# Mutational analysis of a minibinder against acylphosphatase

The target was acylphosphatase from Hyphomicrobiales.

Target sequence: MSVDLFAFHVRITGKVQGVSYRAWTRDEAVQLGLTGWVRNEGDGSVSALIVGTSKSTSAMLERLWDGPSGSKVRAVDPQAIILDRALDGFVIADTV

Starting binder sequence: NEEEEEEFERRKYRTRWAELENGSSFMALVESDGKARFFFAGKQIRSSIPVKSAREFLEKAVEVLREYLKKKGIEQEITPENFHYGELQ

This is the structural model for those sequences.
Amino acid sequence: MSVDLFAFHVRITGKVQGVSYRAWTRDEAVQLGLTGWVRNEGDGSVSALIVGTSKSTSAMLERLWDGPSGSKVRAVDPQAIILDRALDGFVIADTV
Amino acid sequence: NEEEEEEFERRKYRTRWAELENGSSFMALVESDGKARFFFAGKQIRSSIPVKSAREFLEKAVEVLREYLKKKGIEQEITPENFHYGELQ
């Protein structure tokens, strides 16, 4: 079945490092069938790449505002990007 | 509604999606600069448009999709009810 792919690089700011935000994000993304990655950034933010259907990516963008207990999300800033193919799985990536 | 407008001010509810009868998908997104971006089949289909409210965002998404489908010769009626946000309901 052919499915249009939508991809977003997302910057998440707030109290989002050291509170299991990446693990929570991976779990939510897997639930939604998304592929991509999530990582901590050196400036204290979290970045994610989410790839999937319009429905799944839209749902994920809304969920990212919640976060796990102990987090406090100040902003979720998506930027649409172009990908030609789905990625494999959803992983927690190394800080770059 | 009032909750939706409040959350839009907090930069929530800034996505809308629609699925056409042929399975193609349309996505609209308001980015941090307050401008709506519009995508069909994963590709941006026009320049961005500033929007001020959740109501205006939905209205523009409907207009943009209608215009795009007309340009492509695709006959499908599009209304606000074709658009969703977040999870399936």
């Amino acid at each position: 079945m052919s499915v249009d792919l939508f991809a977003f690089h997302v910057r998440i700011t707030g109290k989002v490092q050291g509170v299991s935000y990446r693990a929570w994000t991976r779990d939510e993304a897997v639930q939604l069938g998304l592929t991509g990655w999530v990582r901590n950034e050196g400036d204290g933010s979290v970045s994610a790449l989410i790839v999937g259907t319009s429905k799944s990516t839209s749902a994920m963008l809304e969920r990212l505002w919640d976060g796990p207990s102990g987090s406090k999300v100040r902003a979720v800033d998506p930027q649409a990007i172009i990908l030609d193919r789905a990625l494999d799985g959803f992983v927690i990536a190394d800080t770059v | 509604n009032e909750e939706e407008e409040e959350e839009f001010e907090r930069r929530k509810y800034r996505t809308r999606w629609a699925e056409l009868e042929n399975g193609s998908s349309f996505m609209a997104l308001v980015e941090s600069d307050g401008k709506a971006r519009f995508f069909f089949a994963g590709k941006q289909i026009r320049s961005s448009i500033p929007v001020k409210s959740a109501r205006e965002f939905l209205e523009k998404a409907v207009e943009v999709l209608r215009e795009y489908l007309k340009k492509k010769g695709i006959e499908q009626e599009i209304t606000p009810e074709n658009f969703h946000y977040g999870e399936l309901q």

All structures and binding effects were computed rather than measured, and may be in error.

## 1. M27I and G86Q

In the binder, Met27 on strand 2 packed against the target's Phe6, Phe8, Ser54 and Ser58, while loop residue Gly86 grazed the target helix around Ala59. The variant ranked worse than the starting sequence and could not be docked reliably, leaving the cause unresolved.

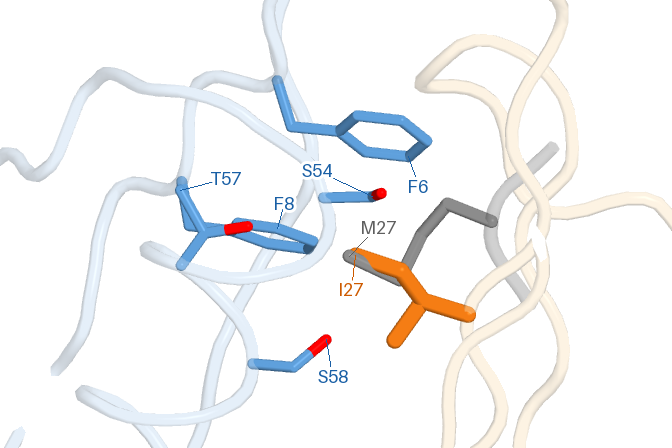
M27I is shown with the old side chain in gray, the new one in orange, and target residues including Phe6, Phe8 and Ser58 in blue. Throughout, dashed lines are the polar contacts of just the one model drawn; only those that persist from model to model count as bonds in the text.

## 2. R10Q and A41F

Arg10, in binder helix 1, had no stable target contact, and loop residue Ala41 lightly touched target Asp4 and Phe6. Predicted affinity was lower than for the parent sequence. No dependable complex emerged, but a phenyl ring may have been too bulky at position 41.

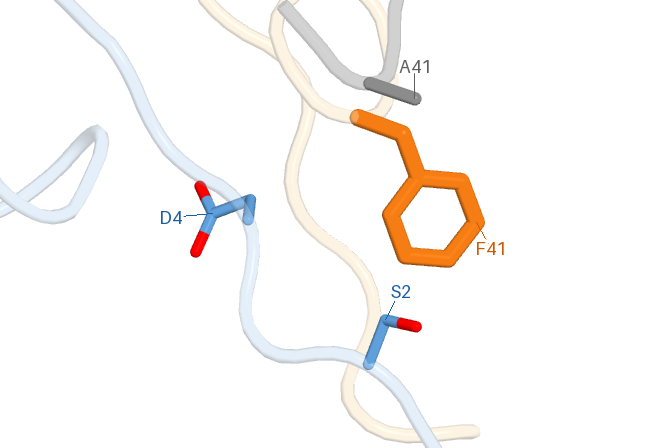
A41F is shown with target Ser2 and Asp4.

## 3. R11K and G23H

The binder's Arg11, in a loop, and Gly23, on strand 2, made marginal contact with target Trp65 and Asp4, respectively. This variant was predicted to bind more weakly. Its placement was uncertain, and such faint original contacts did not explain the loss.

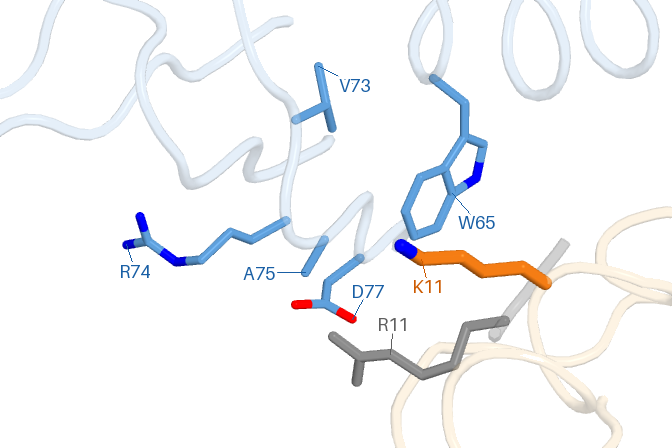
R11K is shown with target Trp65, Val73, Arg74, Ala75 and Asp77.

## 4. K12Y and A41Y

Tyrosine replaced two binder loop residues: Lys12, which lay against target Trp65, and Ala41, which brushed target Asp4 and Phe6. The pair ranked worse and gave no reliable binding mode. As with A41F, an aromatic residue may have fitted poorly at position 41, although K12Y could also have been responsible.

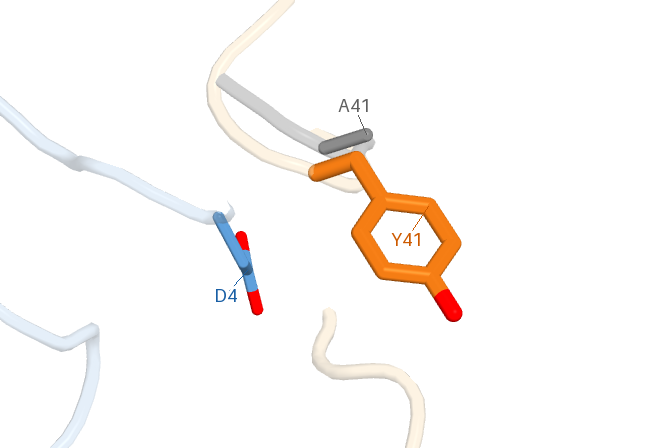
A41Y is shown with target Asp4.

## 5. S25H and E87F

Ser25, on binder strand 2, contacted target Phe6 and hydrogen-bonded through its backbone to Asp4. Binder loop residue Glu87 rested on target Ala59 and formed a salt bridge with Arg63. Predicted affinity fell, so the starting sequence remained the parent. The new contacts were uncertain, but phenylalanine cannot form a salt bridge, and histidine may have crowded position 25.

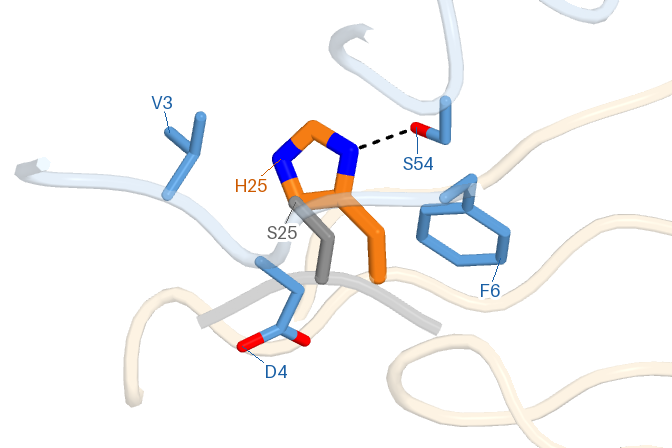
S25H is shown with target Val3, Asp4, Phe6 and Ser54.

## 6. E31M and F39L

Glu31 on binder strand 2 scarcely reached target Pro78, and Phe39 on strand 3 packed against target Phe6 and Ala80. The variant was predicted to bind more tightly and became the parent sequence. Met31 now lay against Pro78, and Leu39 retained the Phe6 contact. Elsewhere, binder Lys12 gained a salt bridge to target Asp66. Removing a charge beside the nonpolar proline may have helped, as may the smaller side chain at 39, but neither mutation was tested alone.

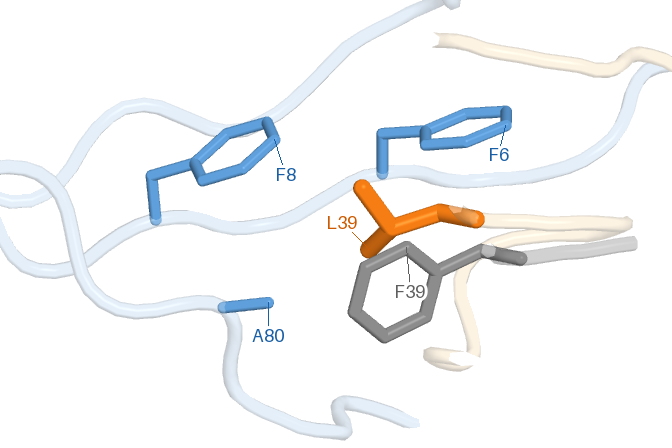
F39L is shown with target Phe6, Phe8 and Ala80.

## 7. M27Y and A41I

In the new parent sequence, Met27 contacted target Phe6, Phe8 and Ser58, and Ala41 contacted target Asp4. Predicted affinity was essentially unchanged, and the mutations were not kept. Tyr27 preserved the packing and hydrogen-bonded to target Thr57 and the Ser58 backbone, while Ile41 reached target Asp4, Leu5 and Phe6. Binder Thr15 lost a hydrogen bond to target Glu62, which may have offset these additions.

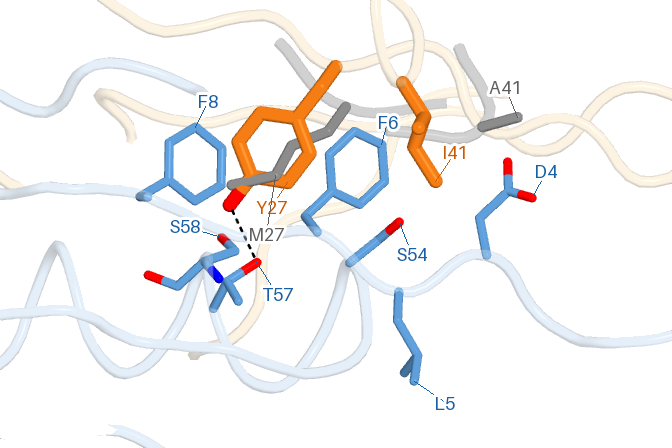
M27Y and A41I are shown with target residues including Asp4, Leu5, Phe6, Phe8 and Thr57.

## 8. R14L and S25H

The backbone of binder loop residue Arg14 hydrogen-bonded to target Glu62, and Ser25 sat against target Asp4 and Phe6. This variant ranked worse than the parent sequence. Leu14 only grazed Glu62, and the salt bridge from binder Lys12 to target Asp66 disappeared. His25 kept its backbone bond to Asp4 and hydrogen-bonded to target Ser54, and binder Tyr13 gained packing around target Trp65. A shift in the loop, or the bulk of histidine, may have outweighed those gains.

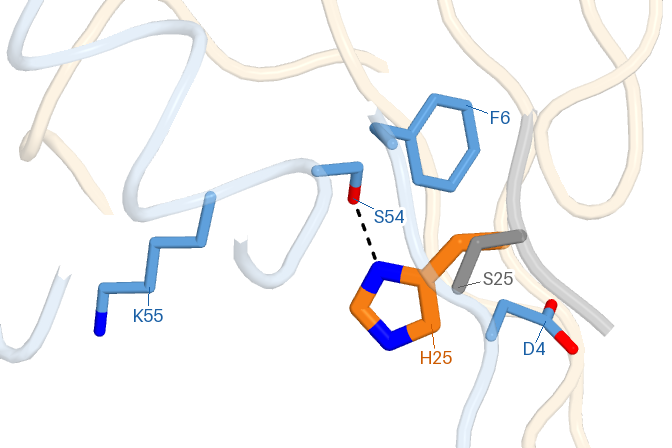
S25H is shown with target Asp4, Phe6, Ser54 and Lys55.

## 9. L29D and R37K

Leu29 on binder strand 2 packed against target Phe8 and Pro78, whereas Arg37 on strand 3 only skimmed target Pro78, Gln79 and Ala80. Predicted affinity was far lower, and no trustworthy complex was obtained. The likelier cause was the cost of stripping water from a charged aspartate to place it against nonpolar rings.

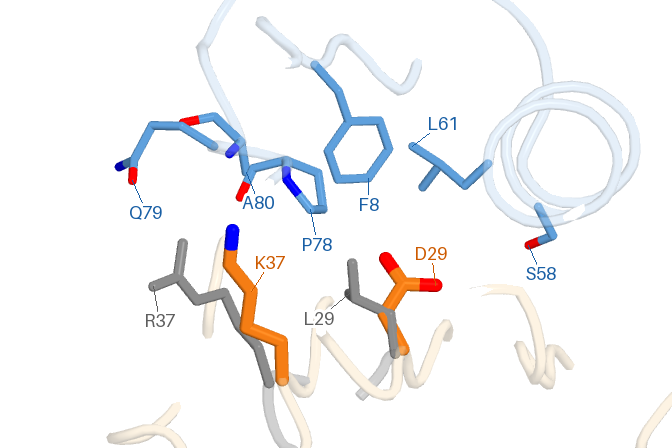
L29D and R37K are superimposed on the parent pose, with target residues including Phe8, Leu61, Pro78 and Ala80.

## 10. S25R and M31E

Binder Ser25 contacted target Asp4 and Phe6, and binder Met31 covered target Pro78. The variant was predicted to bind much more weakly and had no well-defined placement. Arginine may have been too large for position 25, and restoring Glu31 returned a negative charge to the vicinity of the proline.

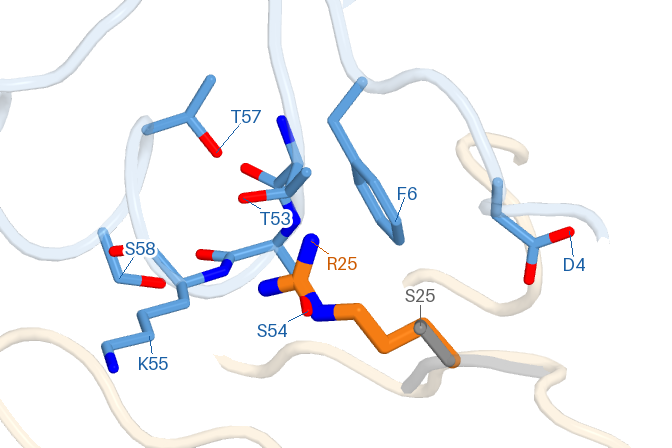
S25R is superimposed on the parent pose, with target residues including Asp4, Phe6, Ser54 and Lys55.

## 11. E19S and L29N

Glu19 on binder strand 1 had only a glancing contact with target Ser54, while Leu29 lay on target Phe8 and Pro78. The combination ranked far worse, and its contacts could not be assigned. Together with L29D, this suggested that position 29 needed some nonpolar surface, which even uncharged asparagine hardly offers.

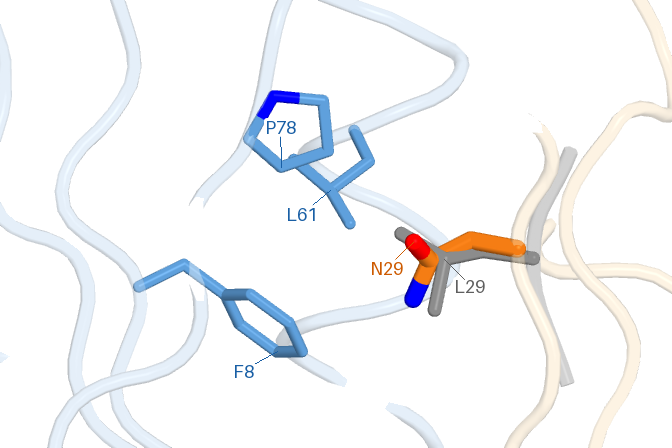
L29N is shown with target Phe8, Leu61 and Pro78.

## 12. Y13T and S25A

Binder loop residue Tyr13 lightly touched target Glu62, and Ser25 engaged target Asp4 and Phe6. The variant ranked about level with the parent sequence, which was retained. Thr13 remained peripheral, and Ala25 kept both the Phe6 contact and the backbone bond to Asp4. The serine hydroxyl therefore appeared dispensable.

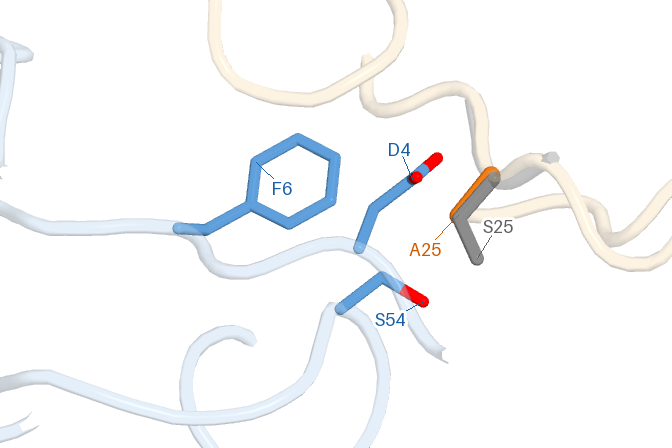
S25A is shown with target Asp4, Phe6 and Ser54.

## 13. T15V and R37N

Thr15 on binder strand 1 lay against target helix residues Ser58, Leu61 and Glu62, hydrogen-bonding to the last. Binder Arg37 skimmed target Pro78 through Ala80. Predicted affinity was higher, and both mutations were carried forward. Val15 contacted Ser58 and Leu61 without bonding to Glu62, and Asn37 had no persistent contact. The backbone of binder Ser32 gained a hydrogen bond to target Asp77, and Leu39 reached target Ala80. Valine has a methyl in place of threonine's hydroxyl, which may have suited Leu61 better, although R37N could have contributed.

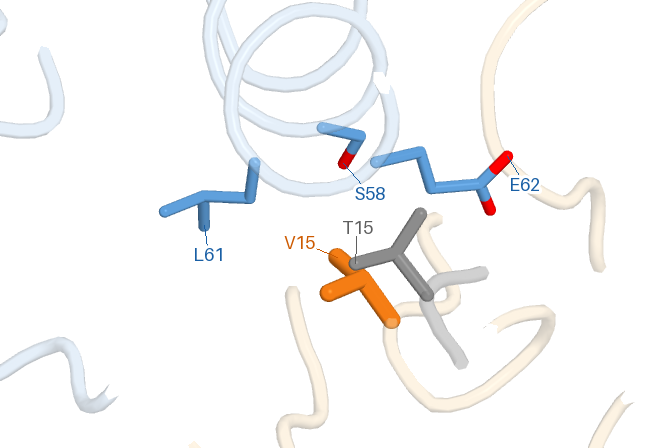
T15V is shown with target Ser58, Leu61 and Glu62.

## 14. E19R and L39W

Binder Glu19 grazed target Ser54, and Leu39 now sat among target Phe6, Phe8 and Ala80. Predicted affinity dropped sharply, and docking was inconclusive. Tryptophan may have overfilled this site, consistent with the earlier gain when leucine replaced phenylalanine, but the charge reversal at 19 could not be excluded.

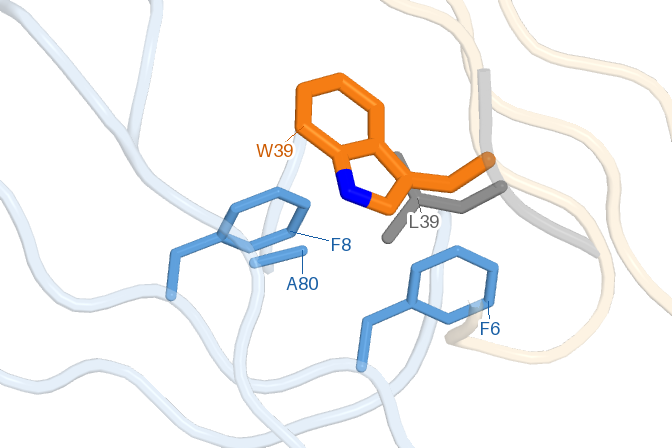
L39W is shown with target Phe6, Phe8 and Ala80.

## 15. L39E and Q44R

Binder Leu39, on the same nonpolar patch, was mutated together with Gln44 of strand 4, which scarcely reached target Ala80. This variant ranked far worse. Glu39 still contacted target Phe6 and Ala80 but lost Phe8, while Arg44 stayed at the margin. A carboxylate was probably costly to hold against so hydrophobic a surface.

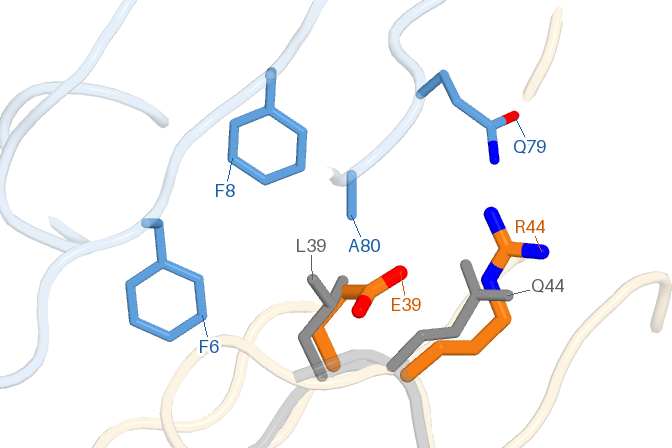
L39E and Q44R are shown with target Phe6, Phe8, Gln79 and Ala80.

## 16. W17E and S25G

Trp17 on binder strand 1 covered target Ser54, Lys55 and Ser58, and Ser25 touched target Phe6 while bonding to Asp4. The variant was predicted to bind far more weakly. Glu17 formed a salt bridge with Lys55 but lost Ser54, and Gly25 kept only the backbone bond. Binder Gly86 also lost a backbone hydrogen bond to target Glu62. The new ion pair apparently could not replace the lost packing, and glycine may have destabilized the strand.

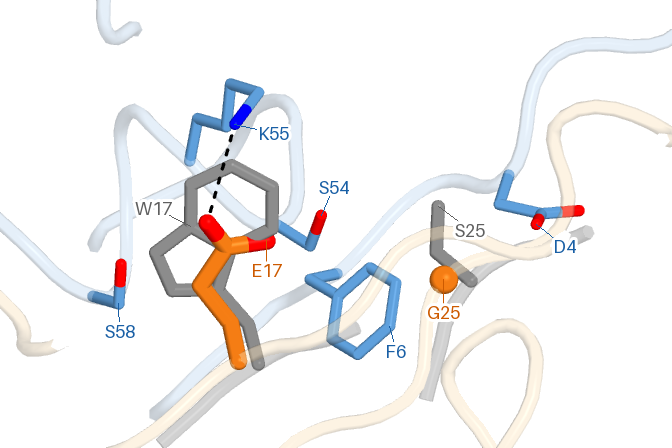
W17E and S25G are shown with target Asp4, Phe6, Ser54, Lys55 and Ser58.

## 17. L29T and Y85R

Binder Leu29 rested on target Phe8 and Pro78, and loop residue Tyr85 brushed target Glu62. The variant ranked better and replaced the parent sequence. Thr29 preserved leucine's contacts, whereas Arg85 made no lasting ones. The backbones of binder Gly86 and Glu87 now hydrogen-bonded to the target's Ala59 backbone and Glu62, respectively, replacing the bond from Gly86 to Glu62. Unlike aspartate and asparagine, threonine offers a methyl group and favors strands, which may explain its fit. The gain could also have come from the adjusted loop.

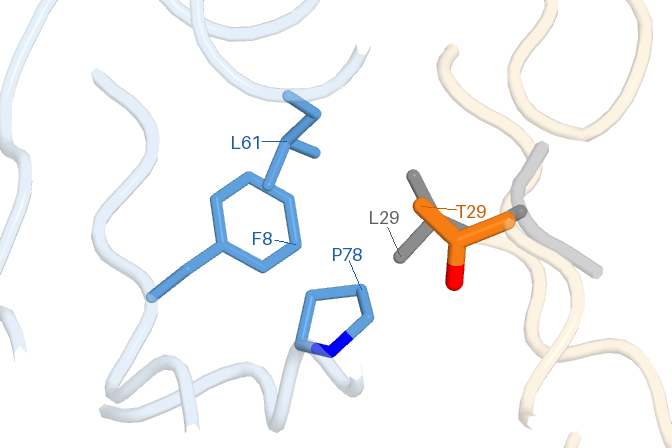
L29T is shown with target Phe8, Leu61 and Pro78.

## 18. R11Q and M31K

In this parent sequence, Arg11 lay against target Trp65, and Met31 against target Asp77 and Pro78. Predicted affinity stayed about the same, and neither mutation was adopted. Gln11 lost steady contact, while Lys31 packed against target Pro78 and Gln79 and hydrogen-bonded to the latter. The two effects may have cancelled, or both may have been small.

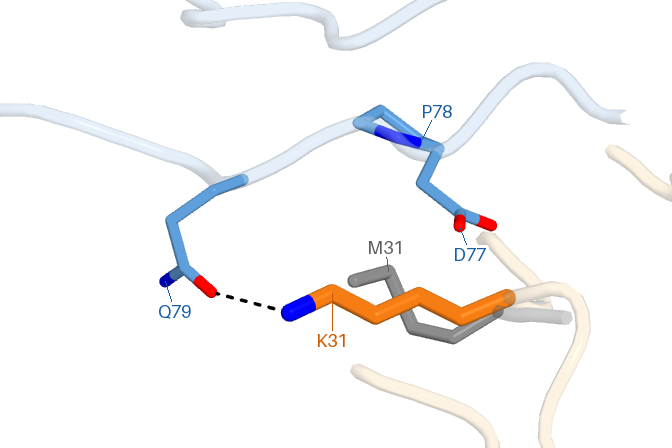
M31K is shown with target Asp77, Pro78 and Gln79.

## 19. M27V and M31N

On binder strand 2, Met27 contacted target Phe6, Phe8, Ser54 and Ser58, and Met31 contacted target Asp77 and Pro78. The variant was predicted to bind more tightly, and both mutations were kept. Val27 lost only the Ser58 contact. Asn31 lay against Asp77 and hydrogen-bonded to the Pro78 backbone, and binder Ser25 gained a hydrogen bond to target Asp4. Compact, strand-favoring valine may have packed at a lower entropic cost than flexible methionine, but its effect was not separable from that of Asn31.

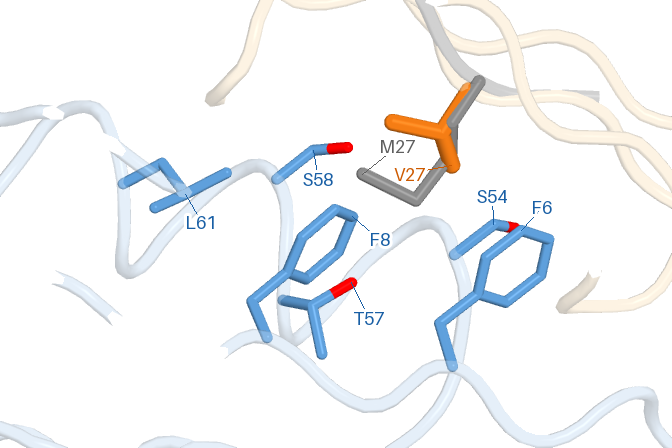
M27V is shown with target residues including Phe6, Phe8, Ser54 and Ser58.

## Final design and target preferences

Variant 19 was the best overall and ranked far better than the starting sequence. It carried T15V, M27V, L29T, E31N, R37N, F39L and Y85R, and its interface was modelled with confidence.

Final binder sequence: NEEEEEEFERRKYRVRWAELENGSSFVATVNSDGKANFLFAGKQIRSSIPVKSAREFLEKAVEVLREYLKKKGIEQEITPENFHRGELQ

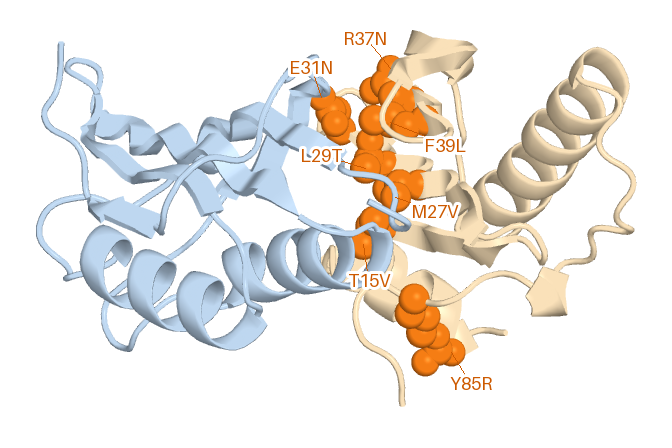
The final complex is shown with the target in pale blue, the binder in pale orange, and side chains that differ from the start as orange spheres.

The predictions favored compact, uncharged side chains with some nonpolar surface against the target's Phe6, Phe8, Pro78 and Ala80, supplied by binder Val27, Thr29 and Leu39. Size alone did not explain position 27, since a tyrosine variant was tolerated and an isoleucine variant ranked worse. Against the target helix, the preferred design placed hydrophobic Val15 on Ser58 and Leu61, the broad Trp17 ring over Ser54, Lys55 and Ser58, and Leu88 on Lys55. Binder position 25 was best served by serine or alanine, which touched target Phe6 while the backbone bonded to Asp4.

Polar contacts surrounded this core. Binder Asn31 and Ser32 hydrogen-bonded to the target's Pro78 backbone and Asp77, binder Lys12 and Glu87 formed salt bridges with target Asp66 and Arg63, and binder Arg11 lay on target Trp65.

Because mutations were always paired, preferences at single positions remained inferences. With that limit, the predictions favored avoiding aspartate or asparagine at binder position 29, glutamate or tryptophan at 39, glutamate at 17 or 31, aromatic residues at 41, and large residues or glycine at 25. They also favored preserving the nonpolar packing over trading it for a new salt bridge.